# Fitting an antibody to a greasy, acidic surface

How can one binder cover hydrophobic side chains when acids lie right beside them? Burying the first is favorable, but burying a carboxylate or a backbone polar group costs energy unless a new partner replaces the lost water. This loop-rich site on a bacterial DUF2958 domain-containing protein posed that problem for an antibody Fv.

Target sequence: MSRLLTEELSRSLPKLRAQERSEDPIVHAIFFFPLSDWKWFVTEGERNGNDVTFFGYVEGFEAELGHFTLSELGGVDIDGFKIERVEDFEPAPLQHCLELHSGRSRTSG

Starting design: VH: EVQLVESGGGLVQPGGSLRLSCAASGFTFSDYNFHWVRQAPGKGLEWVAATFPEYDINTYADSVKGRFTISADTSKNTAYLQMNSLRAEDTAVYYCARSDLGQIFLFDYWGQGTLVTVSS VL: DIQMTQSPSSLSASVGDRVTITCRASQSIFNYLAWYQQKPGKAPKLLIYSADRLESGVPSRFSGSRSGTDFTLTISSLQPEDFATYYCQQFYNTATFGQGTKVEIK

The two are predicted to dock like this:
């Protein structure tokens, strides 16, 4: 169990390819890095040796589906800033999550 | 054409202060983060500080924490480095570099640099 | 802190030679490694990012590779304009540079 992969998420997260036929897969977690515009909309995950391989939609420099690992994300620590998980997230279709969570922030000026 | 133009370098005594500027043009300033990277004469490269203007966050190398302050003024497309309590080991060419919002420590463009000499 | 150990510190080679420069990270940095070229009196220029991807406008004679925490920059056929110092840099957690490799043509 880790800060990003909670016990609850580990139990509920579909295995890799479980949603490959869906045009709008269910997102089970959103990860983000506070110092960047990167977000990870996690749809699937599976243990791979001593690590976990996730699949989902990666939004940031380029927006696309892809694989990423728990160790890769969990190892980021820049002056105490780490990749975080959106708390109290309710699973929802990817397109809905993009409408609500996509992009950096509201315009303040 | 992308440009980063550093200015404000010069000769200063130990304990003194200096403010560097990095004027940016040819791209949308708010799409990038800005860094200072220095190179002592005949030596390698050392990252010094970063400003993340979108998030109003700044980070520093341990060697300069408490002495240097990085900032950005988006209205002027300019990043700054305020250097206080300067030491001889701060003598270097100071480069301004940018990174995009995704790969925040990958430096895809660098200015020409400005020389800071700290000497009695 | 992530330390980058670069070797050799300098080398001499003739035009047309294959040149190899290595860089080792003190811990896993995955593929978050860049290579820069710096000519005398000039700023560094990004050559390769993500270990093996060429930056736009960089000649195809440059290539990068990774094996675990060991990274390699290769120049397949050295040209006169490749006389420079080369730096590796990790960009996984902040930025840390190798100490540089000076390539002299002769």

Every structure and binding effect described here was a computational prediction, not a measurement. Binder residues carry HC or LC, for heavy or light chain, and target residues carry no chain label. Numbering is sequential along each chain rather than by an antibody scheme.

At the start, the HC loops lay against L35, F61, I78 and their neighbors, while the LC loops met the stretch from S71 to D77. A script chose the replacements, building each candidate from the running best.

## 1. HC G102K

HC G102, in CDR-H3, only grazed D37 and W38. Set against the starting design, the HC G102K variant was a stronger predicted binder and became the running best.

The lysine packed against W38 and G60, and its backbone hydrogen-bonded to W38. HC I104 also reached S36, although HC Y55 lost a bond to the D37 backbone. Replacing flexible glycine probably steadied the loop and filled empty space.

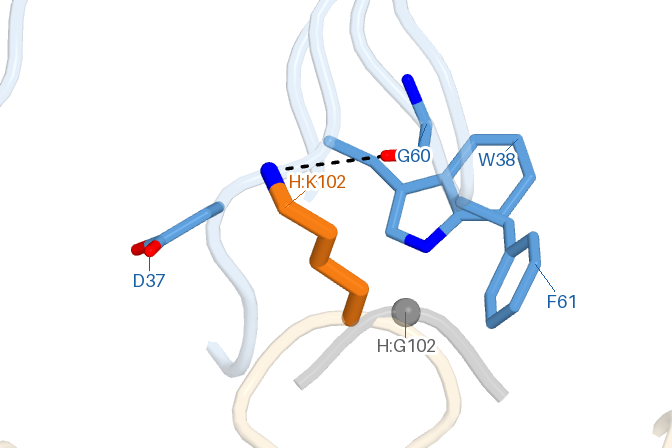
HC G102K near target D37, W38, G60 and F61, with the old residue gray, the new one orange and the target's residues blue. Each close-up shows one of several predicted models, with close polar atoms joined by dashes; some don't hold up in repeat predictions, and the text doesn't count them.

## 2. HC Y55F and LC Y49N

HC Y55, in CDR-H2, lay against P34, L35, S36 and R106, hydrogen-bonding to D37 and the S36 backbone. Framework residue LC Y49 touched F61. Per the model, the two replacements probably left recognition intact, and the running best stood.

The phenylalanine still covered P34 through S36 but made no hydrogen bonds, the asparagine had no lasting contact, and HC L101 slipped off D37. Those lost interactions apparently contributed little overall.

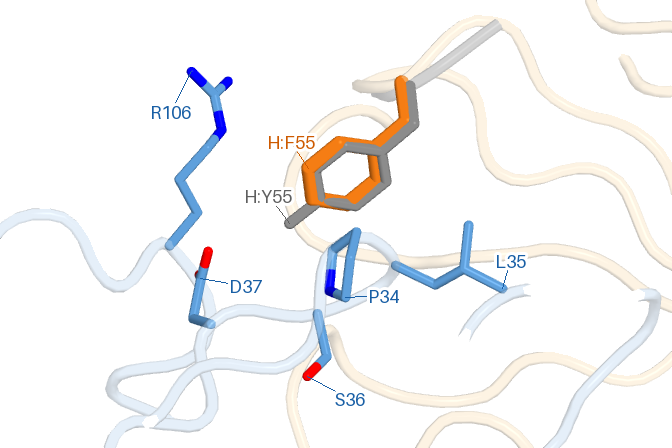
HC Y55F with target P34, L35, S36, D37 and R106.

## 3. LC Y32N and LC Y92F

LC Y32, in CDR-L1, packed against E72 and hydrogen-bonded to it. LC Y92, in CDR-L3, covered G75 and V76 and bonded to the backbones of E72, G75 and V76. In our computational screen, this pair was predicted to weaken binding and was dropped.

The asparagine lost steady contact, while the phenylalanine kept only the packing. Two HC contacts also lapsed. Losing polar partners around E72 probably hurt, though neither replacement was tested alone.

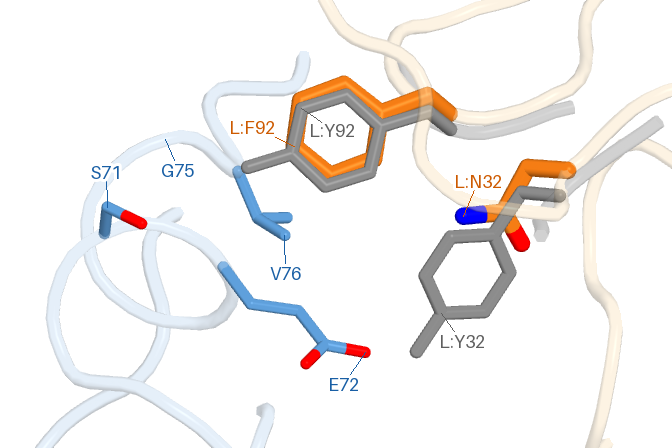
LC Y32N and LC Y92F with target S71, E72, G75 and V76.

## 4. HC F52W and LC Y92N

HC F52, in CDR-H2, rested on L35, and LC Y92 held the backbone at E72, G75 and V76. The doubly replaced binder was predicted to grip the target far less tightly and was discarded.

No reliable pose emerged, so there were no new contacts to read. Tryptophan may have crowded L35, or asparagine may have been too short to stand in for tyrosine.

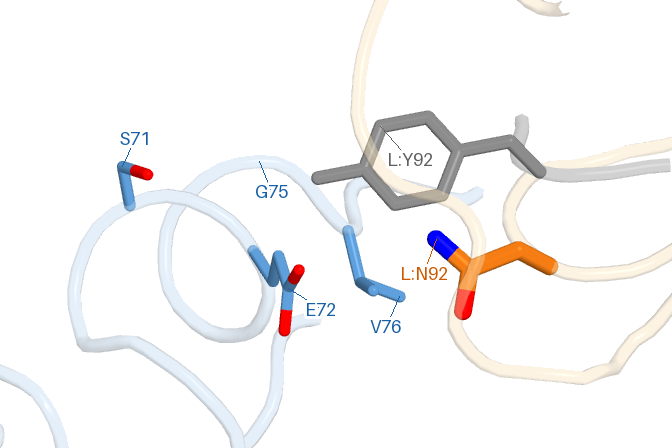
LC Y92N with target S71, E72, G75 and V76.

## 5. HC Y55R and HC I57V

HC Y55 still lay along P34 through S36, bonding to S36 and D37, while nearby HC I57 touched L35 and F81. Predicted affinity increased after these replacements, and the candidate became the running best.

The arginine formed a salt bridge with D37, hydrogen-bonded to the P34 and S36 backbones, and packed against L35 and S36. The valine kept both isoleucine contacts. Arginine plausibly suited this mixed surface by combining a hydrocarbon stem with a charged tip, but the gain belonged to the pair.

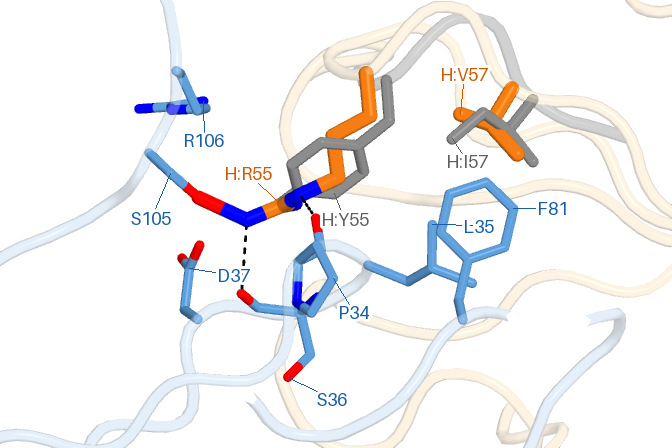
HC Y55R and HC I57V with target P34, L35, S36, D37, F81, S105 and R106.

## 6. HC K102T

HC K102 now touched D37 and G60, bonding to the G60 backbone and, through its own backbone, to W38. The HC K102T variant was neither stronger nor weaker in the prediction, so lysine stayed.

Threonine packed against W38 and preserved the hydrogen bond to it. This suggested that lysine's earlier advantage over glycine came from loop shape and packing more than from charge.

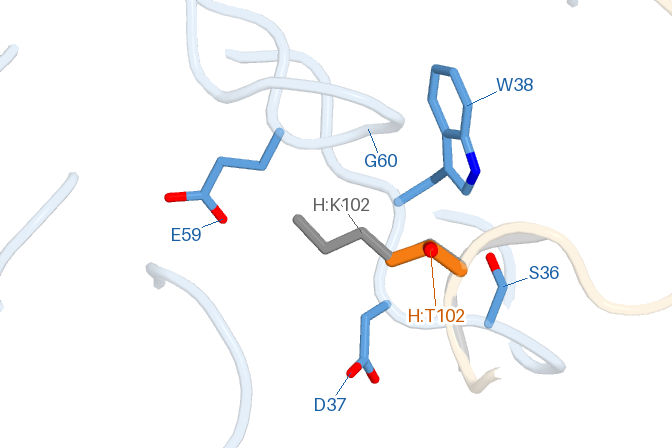
HC K102T with target S36, D37, W38, E59 and G60.

## 7. HC S30W

HC S30, in CDR-H1, had no lasting contact with the target. Set against the running best, HC S30W was an equivalent binder in the model and was not kept.

The tryptophan merely brushed R104. A large ring at the rim probably buried too little surface to matter.

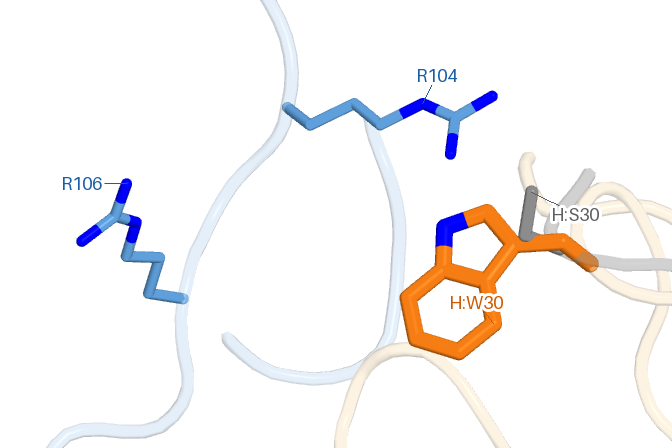
HC S30W with target R104 and R106.

## 8. HC V57L

HC V57 sat against L35 and F81. Per the model, HC V57L probably impaired recognition, and valine was retained.

Leucine touched the same two residues, so the contacts did not explain the loss. Valine and isoleucine both branch at the beta carbon, a shape that may have fitted this spot better.

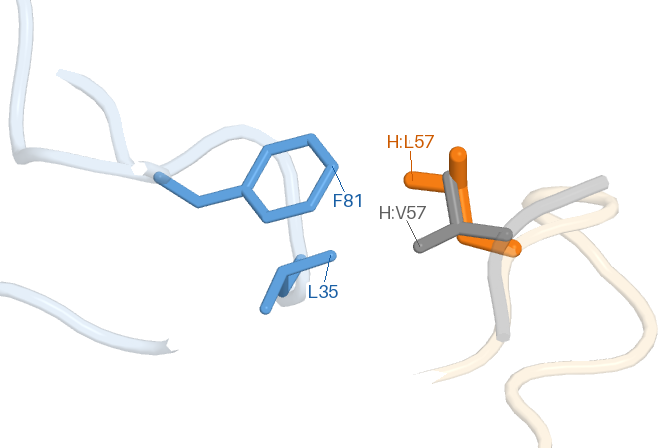
HC V57L with target L35 and F81.

## 9. HC F52R

HC F52 offered its ring to L35. In our screen, HC F52R was predicted to weaken binding severely and was rejected.

The arginine made a salt bridge with D37 but gave up L35. HC R55 also lost its packing on L35 and S36 and its bond to the S36 backbone. The new ion pair apparently could not repay the loss of hydrophobic cover and the disturbance to a neighbor.

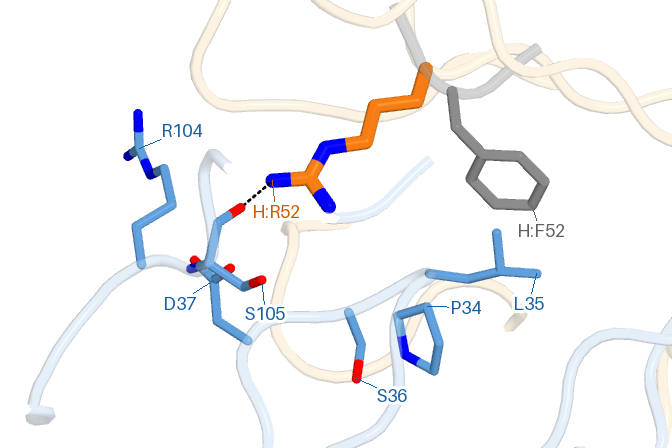
HC F52R with target P34, L35, S36, D37, R104 and S105.

## 10. HC K102Y

HC K102 lay against D37 and G60, with hydrogen bonds to W38 and G60. The HC K102Y form was predicted to grip the target more tightly and became the running best.

Tyrosine kept the backbone bond to W38 and spread across D37, W38, G60 and F61. Elsewhere, HC K65 lost a salt bridge with D79, and LC T94 eased off I78. The broad ring probably covered this aromatic patch more fully than lysine or threonine had.

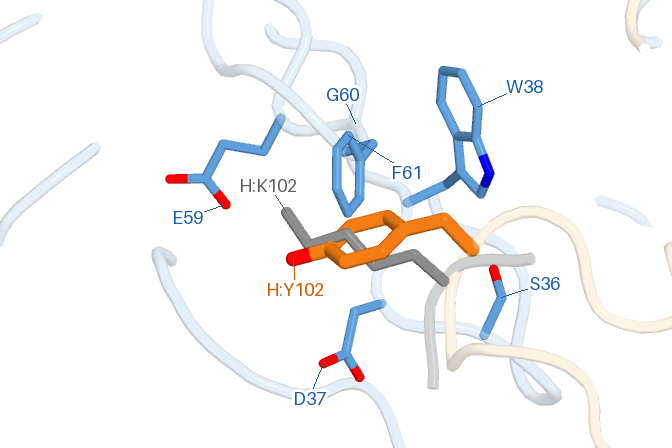
HC K102Y with target S36, D37, W38, E59, G60 and F61.

## 11. HC R55G and LC N93E

HC R55 engaged P34 through D37. LC N93, in CDR-L3, touched V76 and D77 and hydrogen-bonded to the G75 and D77 backbones. With both replaced, predicted affinity fell sharply, and the running best stood.

The model found no trustworthy pose. Glycine removed a well-connected side chain, while glutamate would have put negative charge beside D77. Either could have been responsible.

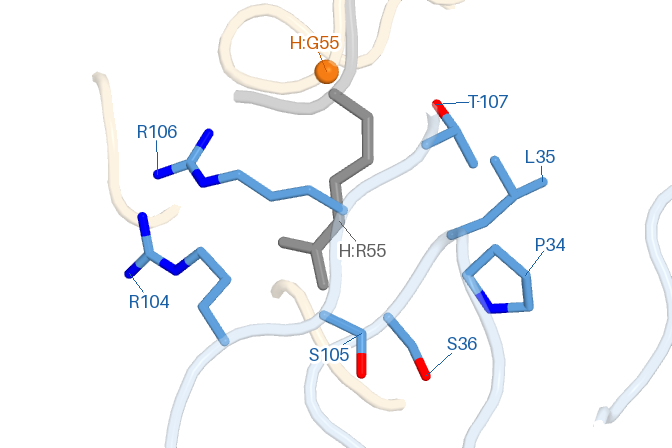
HC R55G, laid onto the earlier design's pose, with target P34, L35, S36 and R104 through T107.

## 12. LC T94S

LC T94, in CDR-L3, made only glancing contact with I78. The LC T94S variant was predicted to be neither the stronger nor the weaker binder, and threonine stayed.

Serine likewise skimmed I78, while HC K65 regained D79 and HC Q103 reached F61. The missing methyl group had probably done little work.

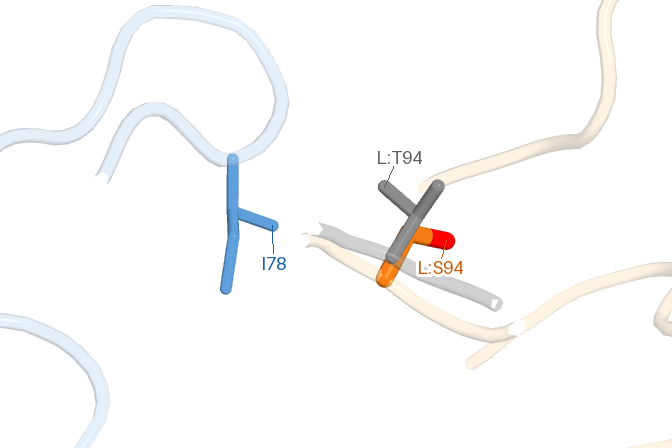
LC T94S with target I78.

## 13. HC D56T and HC L101A

HC D56, in CDR-H2, had no persistent target contact. HC L101, in CDR-H3, touched D37 and shared a backbone-to-backbone hydrogen bond with it. The double variant was computed to be an equivalent binder and was not adopted.

Threonine found no partner, alanine preserved both interactions with D37, and the HC K65 bridge to D79 reappeared. HC position 101 thus seemed to work mainly through its backbone.

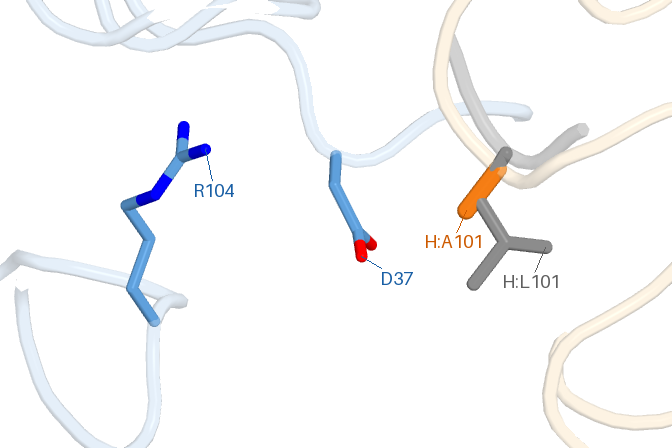
HC L101A with target D37 and R104.

## 14. HC E54K and HC Q103F

HC E54, in CDR-H2, had initially paired with R104 but no longer held any steady contact. HC Q103, in CDR-H3, only grazed W38. Per the model, the replacements probably enhanced recognition, and both entered the running best.

The lysine formed a salt bridge with D37, and the phenylalanine packed against W38 and F61. HC K65 also paired with D79, and LC Y92 touched E72. Two underused positions had gained complementary chemistry, though their separate contributions remained unknown.

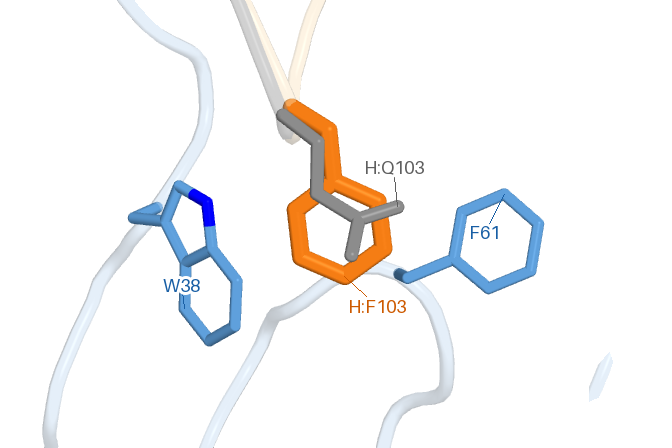
HC Q103F with target W38 and F61.

## 15. HC R55Y and HC V57L

HC R55 bridged to D37, bonded to the P34 and S36 backbones and covered L35 and S36. HC V57 touched L35 and F81. In our screen, this pair was predicted to weaken binding greatly and was set aside.

The pose shifted. Tyrosine kept only L35, leucine retained L35 and F81, and contacts with S71, E72 and R104 were lost elsewhere. Leucine had already been unfavorable alone, and losing arginine's polar network probably deepened the damage.

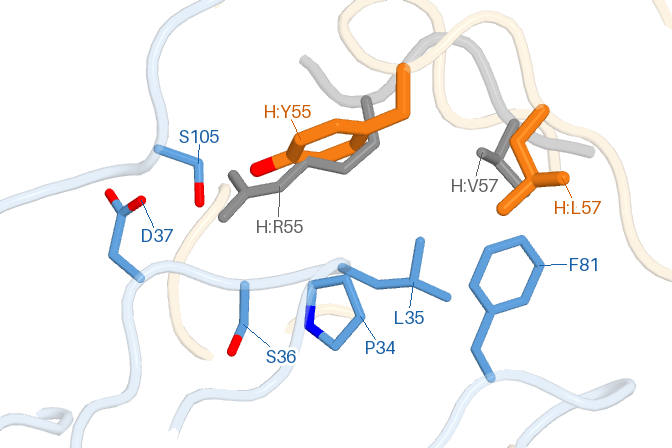
HC R55Y and HC V57L with target P34, L35, S36, D37, F81 and S105.

## 16. HC T59P and LC N93S

HC T59, in CDR-H2, touched D79, while LC N93 packed on V76 and D77 and bonded to the G75 and D77 backbones. This form was predicted to grip less tightly and was not kept.

Proline still touched D79, but serine retained only the D77 backbone bond. Serine's shorter reach, or backbone strain from proline, could have explained the decline.

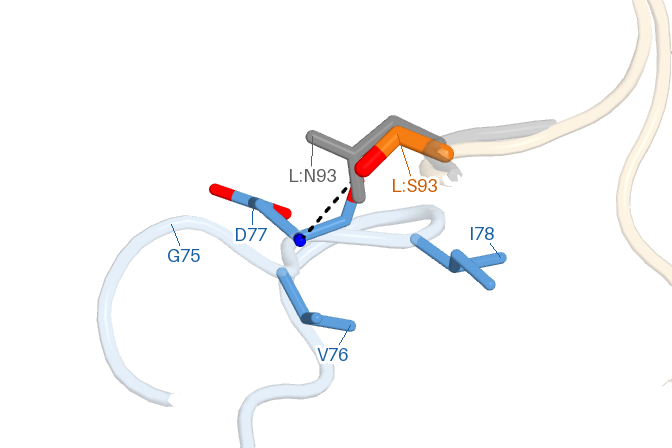
LC N93S with target G75, V76, D77 and I78.

## What the predictions favored

Candidate 14 was the overall best, with a confidently modelled interface and far stronger predicted binding than the start. It carried HC E54K, Y55R, I57V, G102Y and Q103F, with the LC unchanged.

Final design: VH: EVQLVESGGGLVQPGGSLRLSCAASGFTFSDYNFHWVRQAPGKGLEWVAATFPKRDVNTYADSVKGRFTISADTSKNTAYLQMNSLRAEDTAVYYCARSDLYFIFLFDYWGQGTLVTVSS VL: DIQMTQSPSSLSASVGDRVTITCRASQSIFNYLAWYQQKPGKAPKLLIYSADRLESGVPSRFSGSRSGTDFTLTISSLQPEDFATYYCQQFYNTATFGQGTKVEIK

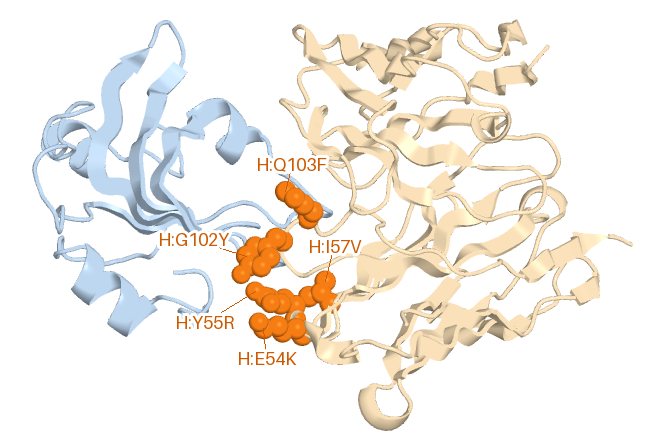
The final complex, with the target pale blue, the binder pale orange and the side chains that differ from the start as orange spheres.

The predictions favored hydrophobic cover for L35 and F81, supplied by phenylalanine at HC 52 and a beta-branched residue at HC 57. Aromatic rings at HC 102 and 103 suited W38 and F61, while HC I104 and F105 covered F33 and I78, though those two were never varied. Positive side chains at HC 54 and 55 complemented D37, and the backbones of HC 101 and 102 bonded to D37 and W38. From E72 to D77, the predictions favored keeping the hydrogen bonds of LC Y32, Y92 and N93, on evidence from paired replacements.

They disfavored charge at HC 52, leucine at HC 57, and combinations that stripped away the polar contacts of HC R55 or the LC loops. Bulk at the rim brought no predicted gain. The favored designs paired the target's acids while keeping its hydrophobic side chains covered.